The target was a PqqD family protein from Enterococcus: MKINEQVIYEKMGNEVYLNIEDDSFVLDNEVSIYIFDLLKVEQTPEGIKQLVREKFPSTEEFTDEEKEEYIDEFLFVLQKNHIIH

The starting binder was a nanobody, numbered sequentially rather than by an antibody scheme: QLQLVETGGGLVKPGGSLRLSCVVSGFAFDAYKYAWVRQAPGKELEWVSDIRAYSGKSYYADSVKGRFTISTDNAKNTLYLQMSSLKPEDTAVYYCARFGIPGLRNREYWGQGTQVTVSS

Predicted starting complex, target first:
């Protein structure tokens, strides 16, 4: 999976603005922006999960399972909106 | 263009039940979070319940927990609120709304609302 070449994106401060077809989105936290940056090249869901764990080590606040569930949901939403393919 | 349309409101006696429906036009219904939010006369908006259509995980305000059930039928692009053991305090206009997920904001969409009146 990687970013659909039809996506137009621009980093503006601590956010990334996305446009695809008639839809607009904003990546507005560091984890979602990092995942999006990884998807500039071909990735697997498992590869993304490993790299996110390394970049953002678990704290008592969030378990590895909670992070993986978020990543699965996030990637699903990106696919359904044609942001990645 | 995305539209959310609520139905199923009405007049009901205390202790009664109603099921609200929210039909969502557009694409990717199962990729979003949907909520029911209500506004009683003269009051601010109060979050009632939400559901992640993708996972079916649902959450409730304490004031409705055990009495209300949120659900989706993804094949029909429809959000439901099953209300039971209704009280006069549940009298409000009920709105459905679509929100983005954490880390990916998009335009919020709201329905026009449906009136629920709980009265003797």
């Amino acid at each position: 999976m990687k970013i659909n070449e039809q996506v137009i994106y621009e980093k503006m401060g601590n956010e990334v603005y996305l446009n695809i077809e008639d839809d607009s989105f904003v990546l507005d936290n560091e984890v979602s922006i990092y995942i999006f940056d990884l998807l500039k090249v071909e990735q697997t869901p498992e590869g993304i999960k490993q790299l996110v764990r390394e970049k953002f080590p678990s704290t008592e606040e969030f378990t590895d399972e909670e992070k993986e569930e978020y990543i699965d949901e996030f990637l699903f939403v990106l696919q359904k909106n044609h942001i990645i393919h | 263009q995305l539209q959310l349309v609520e139905t199923g409101g009405g007049l009901v006696k205390p202790g009664g039940s109603l099921r609200l429906s929210c039909v969502v036009s557009g694409f990717a219904f199962d990729a979003y979070k949907y909520a029911w939010v209500r506004q009683a006369p003269g009051k601010e908006l109060e979050w009632v319940s939400d559901i992640r259509a993708y996972s079916g995980k649902s959450y409730y305000a304490d004031s409705v927990k055990g009495r209300f059930t949120i659900s989706t039928d993804n094949a029909k692009n429809t959000l439901y609120l099953q209300m039971s053991s209704l009280k006069p305090e549940d009298t409000a206009v009920y709105y459905c709304a679509r929100f983005g997920i954490p880390g990916l904001r998009n335009r919020e969409y709201w329905g026009q609302g449906t009136q629920v009146t709980v009265s003797s």

The site combined a helical face of the target (E69 to N81) with a strand (S24 to L27) and nearby E15, D28 and S32. Binder CDR1 and CDR2 lay against the helix, while CDR3 reached from helix to strand. All structures and effects on binding were computed, not measured. Each mutant was compared with the parent sequence, the best design at that point.

P102D with N106I was predicted to be favorable against the target. In CDR3, D102 kept the backbone hydrogen bond to target Y70, and I106 rested on target F25 as the asparagine had. These unchanged contacts did not explain the gain, and neither substitution could be credited alone. Both were carried forward.

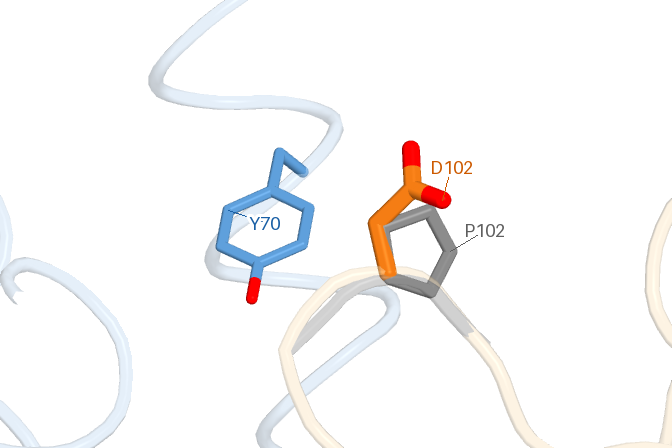
P102D beside target Y70, with the old side chain gray, the new one orange and target residues blue. Throughout, dashed lines are the polar contacts of just the one model drawn; the text follows the consensus of the predictions, so the two can differ.

What I101F and D102L did was sharply reduce predicted binding. In the parent sequence, I101 lay against target F74 and V77, and the backbone of D102 bonded to target Y70. The mutant could not be placed reliably, perhaps because phenylalanine crowded the helix, and it was discarded.

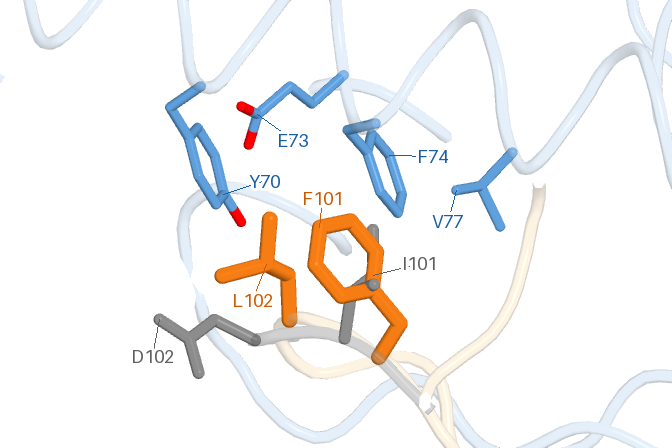
I101F and D102L with target Y70, E73, F74 and V77.

Once S58T and I101V were introduced, the nanobody became a tighter binder in the model. CDR2 position 58 made no lasting target contact in either form, while the smaller V101 kept target V77 and exchanged F74 for E73. Binder D30 and A31 gained contact with target F76, and binder Y54 with target D72, although D30 lost its salt bridge to target K80. Less bulk may have let the binder settle differently on the helix. Both substitutions were kept.

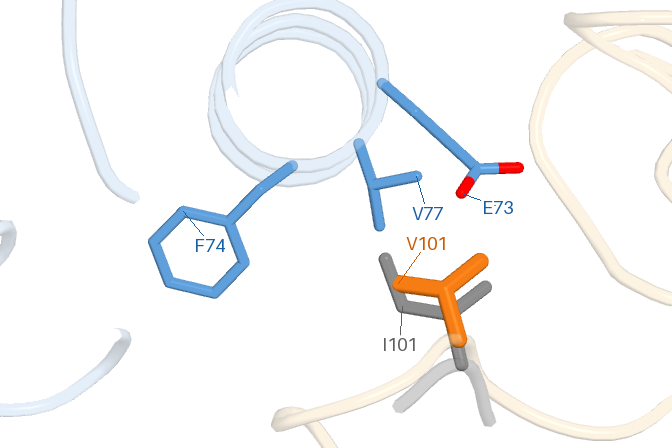
I101V with target E73, F74 and V77.

The R52Y and Y54E form was expected to grip the target far less tightly. In the parent's CDR2, R52 only grazed target E73, whereas Y54 covered target D72, E73 and F76. No dependable complex emerged, plausibly because removing a positive charge and adding a negative one suited this acidic patch poorly. The pair was dropped.

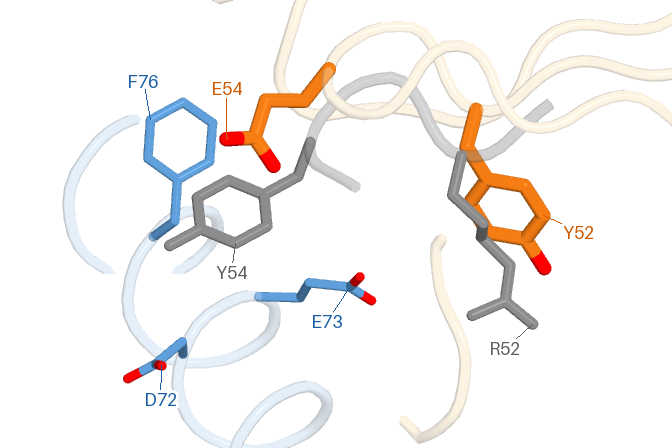
R52Y and Y54E with target D72, E73 and F76.

For predicted binding, G103A with L104Y was strongly detrimental. The backbone of G103 had hydrogen-bonded to target D28 and S32, and L104 had nestled against target F25 and L27. The mutant's position was uncertain, but this closely fitted stretch of CDR3 may have lacked room for larger residues. The parent sequence stood.

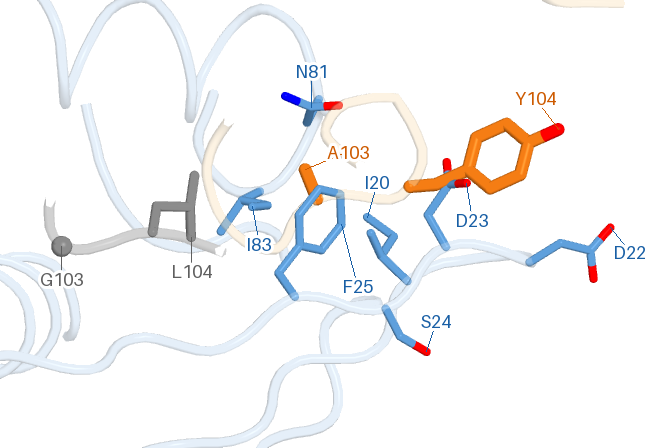
G103A and L104Y, overlaid on the parent's pose, with target residues including D23, S24, F25 and N81.

V101I with I106R had essentially no predicted effect. I101 regained target F74, and R106 added a hydrogen bond to target N81 while staying on F25. Losses may have offset these gains: binder Y32 gave up its own bond to N81, A31 left target F76, and R105 lost its packing against target D28. Neither substitution was kept.

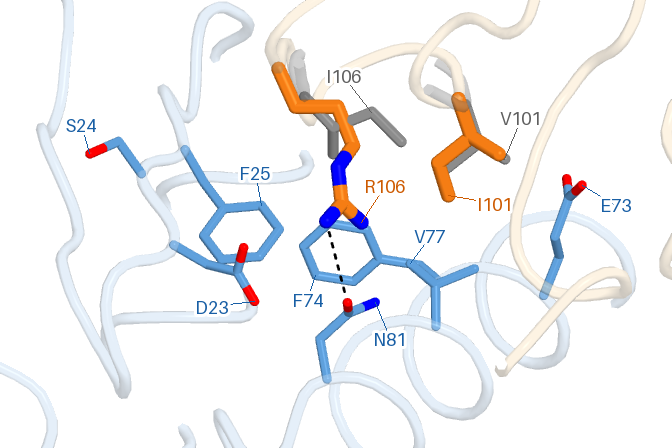
V101I and I106R with target residues including F25, E73, F74, V77 and N81.

What the reversion I106N did was reduce modelled binding. Asparagine still touched target F25, and binder D30 recovered its salt bridge to target K80, but binder A31, Y54 and V101 parted from target F76, D72 and E73, respectively. A change at the strand thus seemed to shift the fit along the helix. I106 stayed.

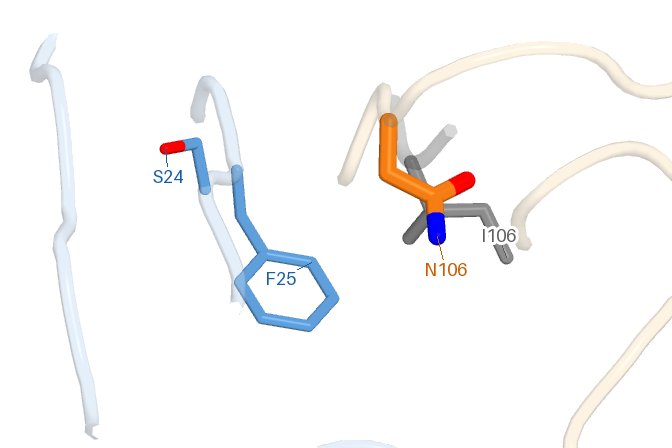
I106N with target S24 and F25.

Once R105L was introduced, the nanobody became a much weaker binder by prediction. R105 had formed salt bridges with target E15 and D28 and paired its backbone with that of target V26. Leucine offered no charge to the acidic pair, a likely reason why no reliable binding arrangement was found. Arginine was retained.

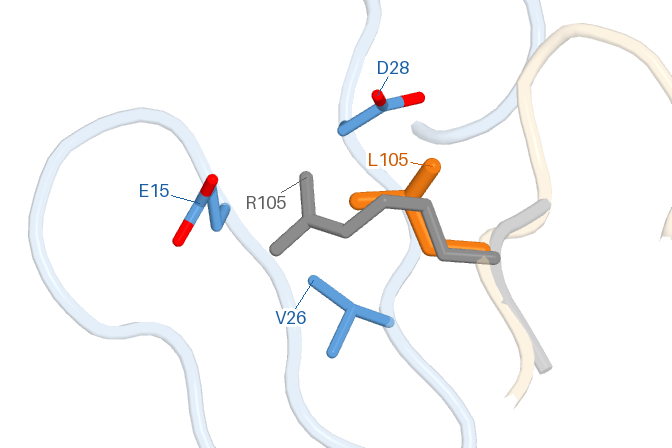
R105L with target E15, V26 and D28.

The V101A form was computed to grip the target more tightly. Alanine touched only target V77, but binder Y54 now reached V77 too, S55 met target E73, and D30 regained its salt bridge to target K80. In exchange, binder A31 left target F76, Y54 left target D72, and G103 lost its backbone bond to target D28. The small side chain probably made room for CDR2 on the helix. This mutant became the parent sequence.

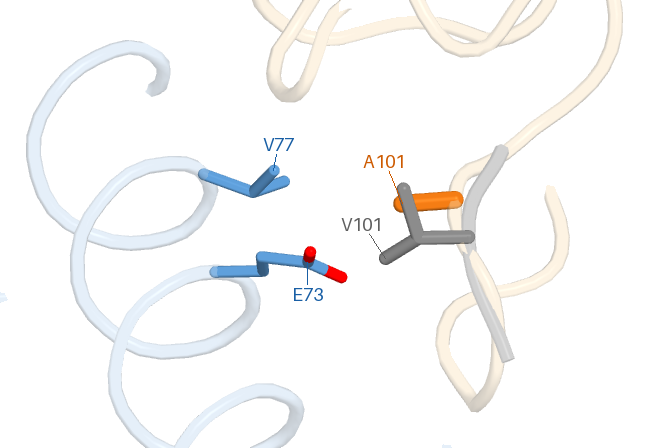
V101A with target E73 and V77.

For modelled binding, F27L with L104Y was highly detrimental. Binder position 27, in CDR1, only brushed the target in either form. Y104 kept target F25 and L27 and extended to F74 and V77, while binder A101, S55 and D30 lost packing on the helix. The tyrosine may have displaced its neighbors, though its effect was not isolated. The mutant was set aside.

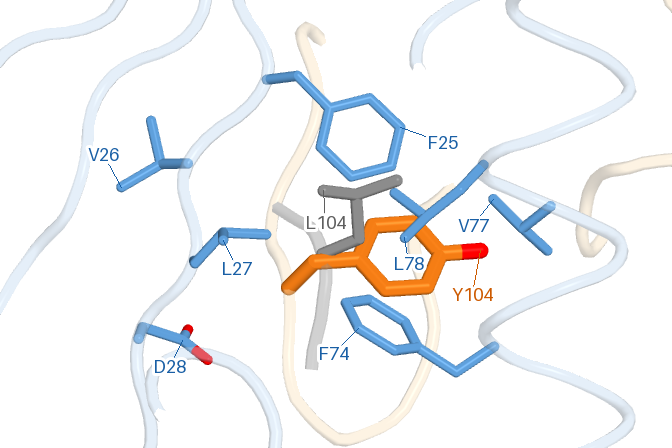
L104Y with target residues including F25, L27, D28, F74 and V77.

G103E was predicted to be very unfavorable against the target. The glycine backbone had bonded to target S32, and the mutant could not be positioned with any certainty. Glutamate presumably brought bulk into a tight space and negative charge near target D28. Glycine was retained.

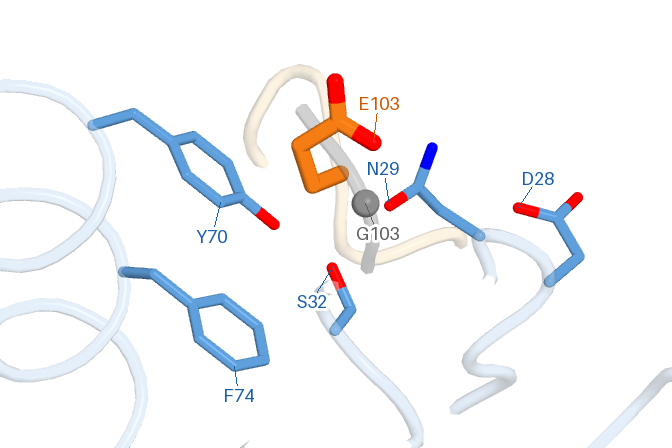
G103E with target D28, N29, S32, Y70 and F74.

What Y54V and S55K did was greatly reduce expected binding. V54 still touched target E73 and F76 but no longer V77, and K55 skimmed target E69 where serine had rested on E73. Binder K57 also lost its salt bridge to target E73. New CDR3 contacts apparently could not make up for the thinner coverage by CDR2, and the pair was rejected.

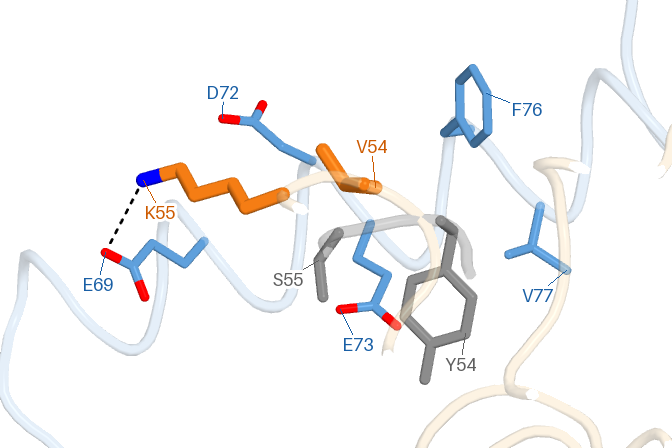
Y54V and S55K with target E69, D72, E73, F76 and V77.

Once R105M was introduced, the nanobody became a far weaker binder in the model. Methionine preserved the backbone bond to target V26 and lay against D28, but the salt bridges to target E15 and D28 vanished. Together with R105L, this suggested that the position needed charge as well as length. The parent sequence was unchanged.

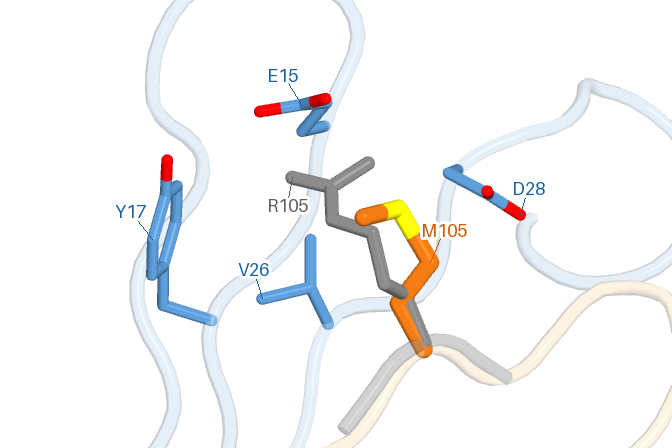
R105M with target E15, Y17, V26 and D28.

The A31Y form was predicted to grip the target much less tightly. The CDR1 alanine had fitted against target V77 and K80, whereas tyrosine lay on F76. Binder D30 lost its hold on target F76 and K80, and Y54 lost target V77, as though the ring had wedged them away. Alanine was kept.

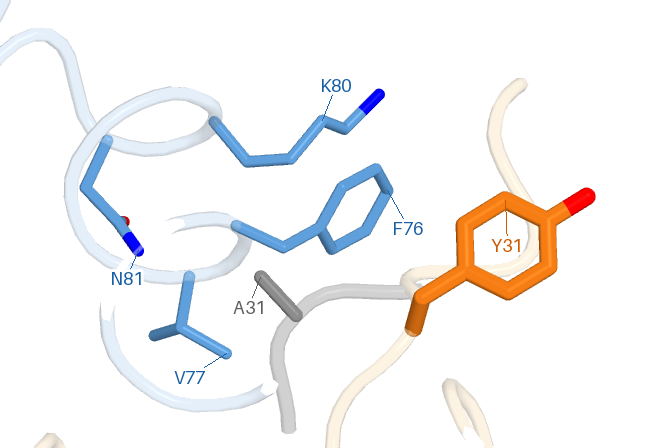
A31Y with target F76, V77, K80 and N81.

For computed binding, A28E with K57N was detrimental. Binder E28, in CDR1, added a salt bridge to target K80, which alanine had merely touched. N57, however, had no stable contact to replace the lysine's salt bridges with target E69 and E73. That loss probably outweighed the gain, and neither substitution was adopted.

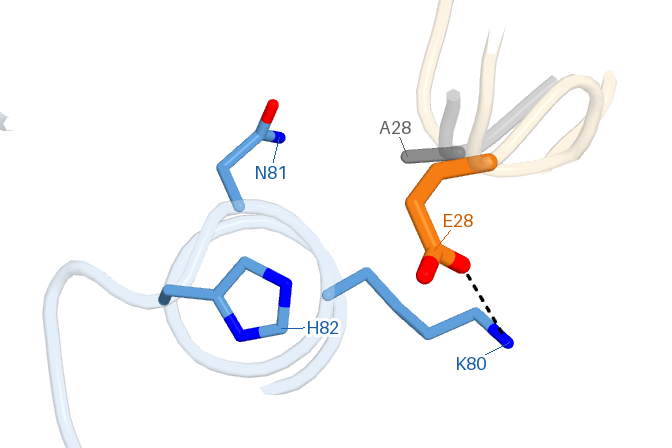
A28E with target K80, N81 and H82.

I106N, now made in the A101 background, was predicted to be favorable. Asparagine stayed on target F25 and added a hydrogen bond to the backbone of target S24, although binder D102 and G103 lost their backbone bonds to target Y70 and S32. The S24 bond had not appeared alongside V101, so the fit allowed by A101 may have brought it within reach. The substitution was carried forward.

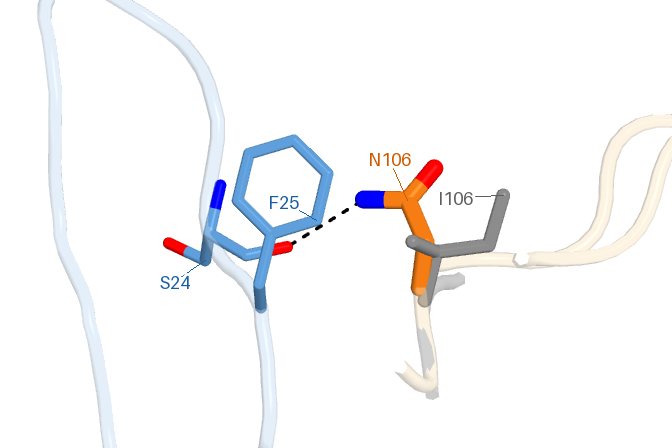
I106N with target S24 and F25.

This last mutant was the best design overall, differing from the start by S58T, I101A and P102D, with a confidently modelled interface and far better predicted binding: QLQLVETGGGLVKPGGSLRLSCVVSGFAFDAYKYAWVRQAPGKELEWVSDIRAYSGKTYYADSVKGRFTISTDNAKNTLYLQMSSLKPEDTAVYYCARFGADGLRNREYWGQGTQVTVSS

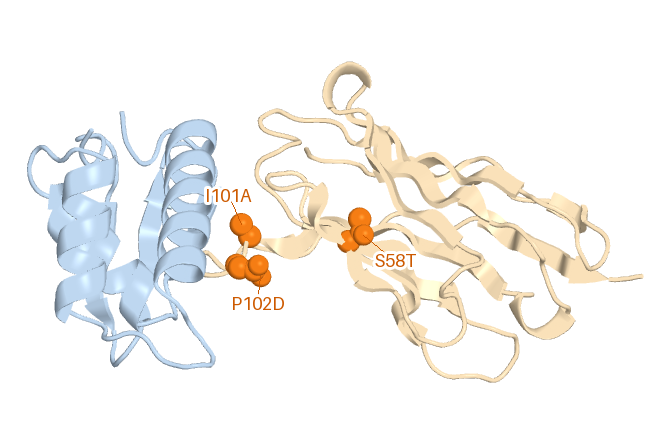
The final complex, with the target pale blue, the binder pale orange and side chains that differ from the start as orange spheres.

Overall, the predictions favored a binder that met the target's charges and fitted closely to both strand and helix. At the strand, the clearest requirement was binder R105, facing target E15 and D28, where hydrophobic replacements were very costly. Beside it, the preferred design had glycine at 103 and leucine at 104, the latter against target F25, L27 and L78. Binder position 106 depended on context, with isoleucine preferred alongside V101 and asparagine alongside A101.

At the helix, the predictions favored alanine at binder positions 31 and 101, both against target V77. The best design also kept aromatic Y54 across target E73, F76 and V77, positive K57 beside target E69 and E73, and acidic D30 beside target K80, though Y54 and K57 were altered only in double mutants and D30 never. The changes to avoid were removing positive charge opposite the acidic patches and adding bulk at binder positions 31, 103 and probably 104, even where the larger residue made new contacts.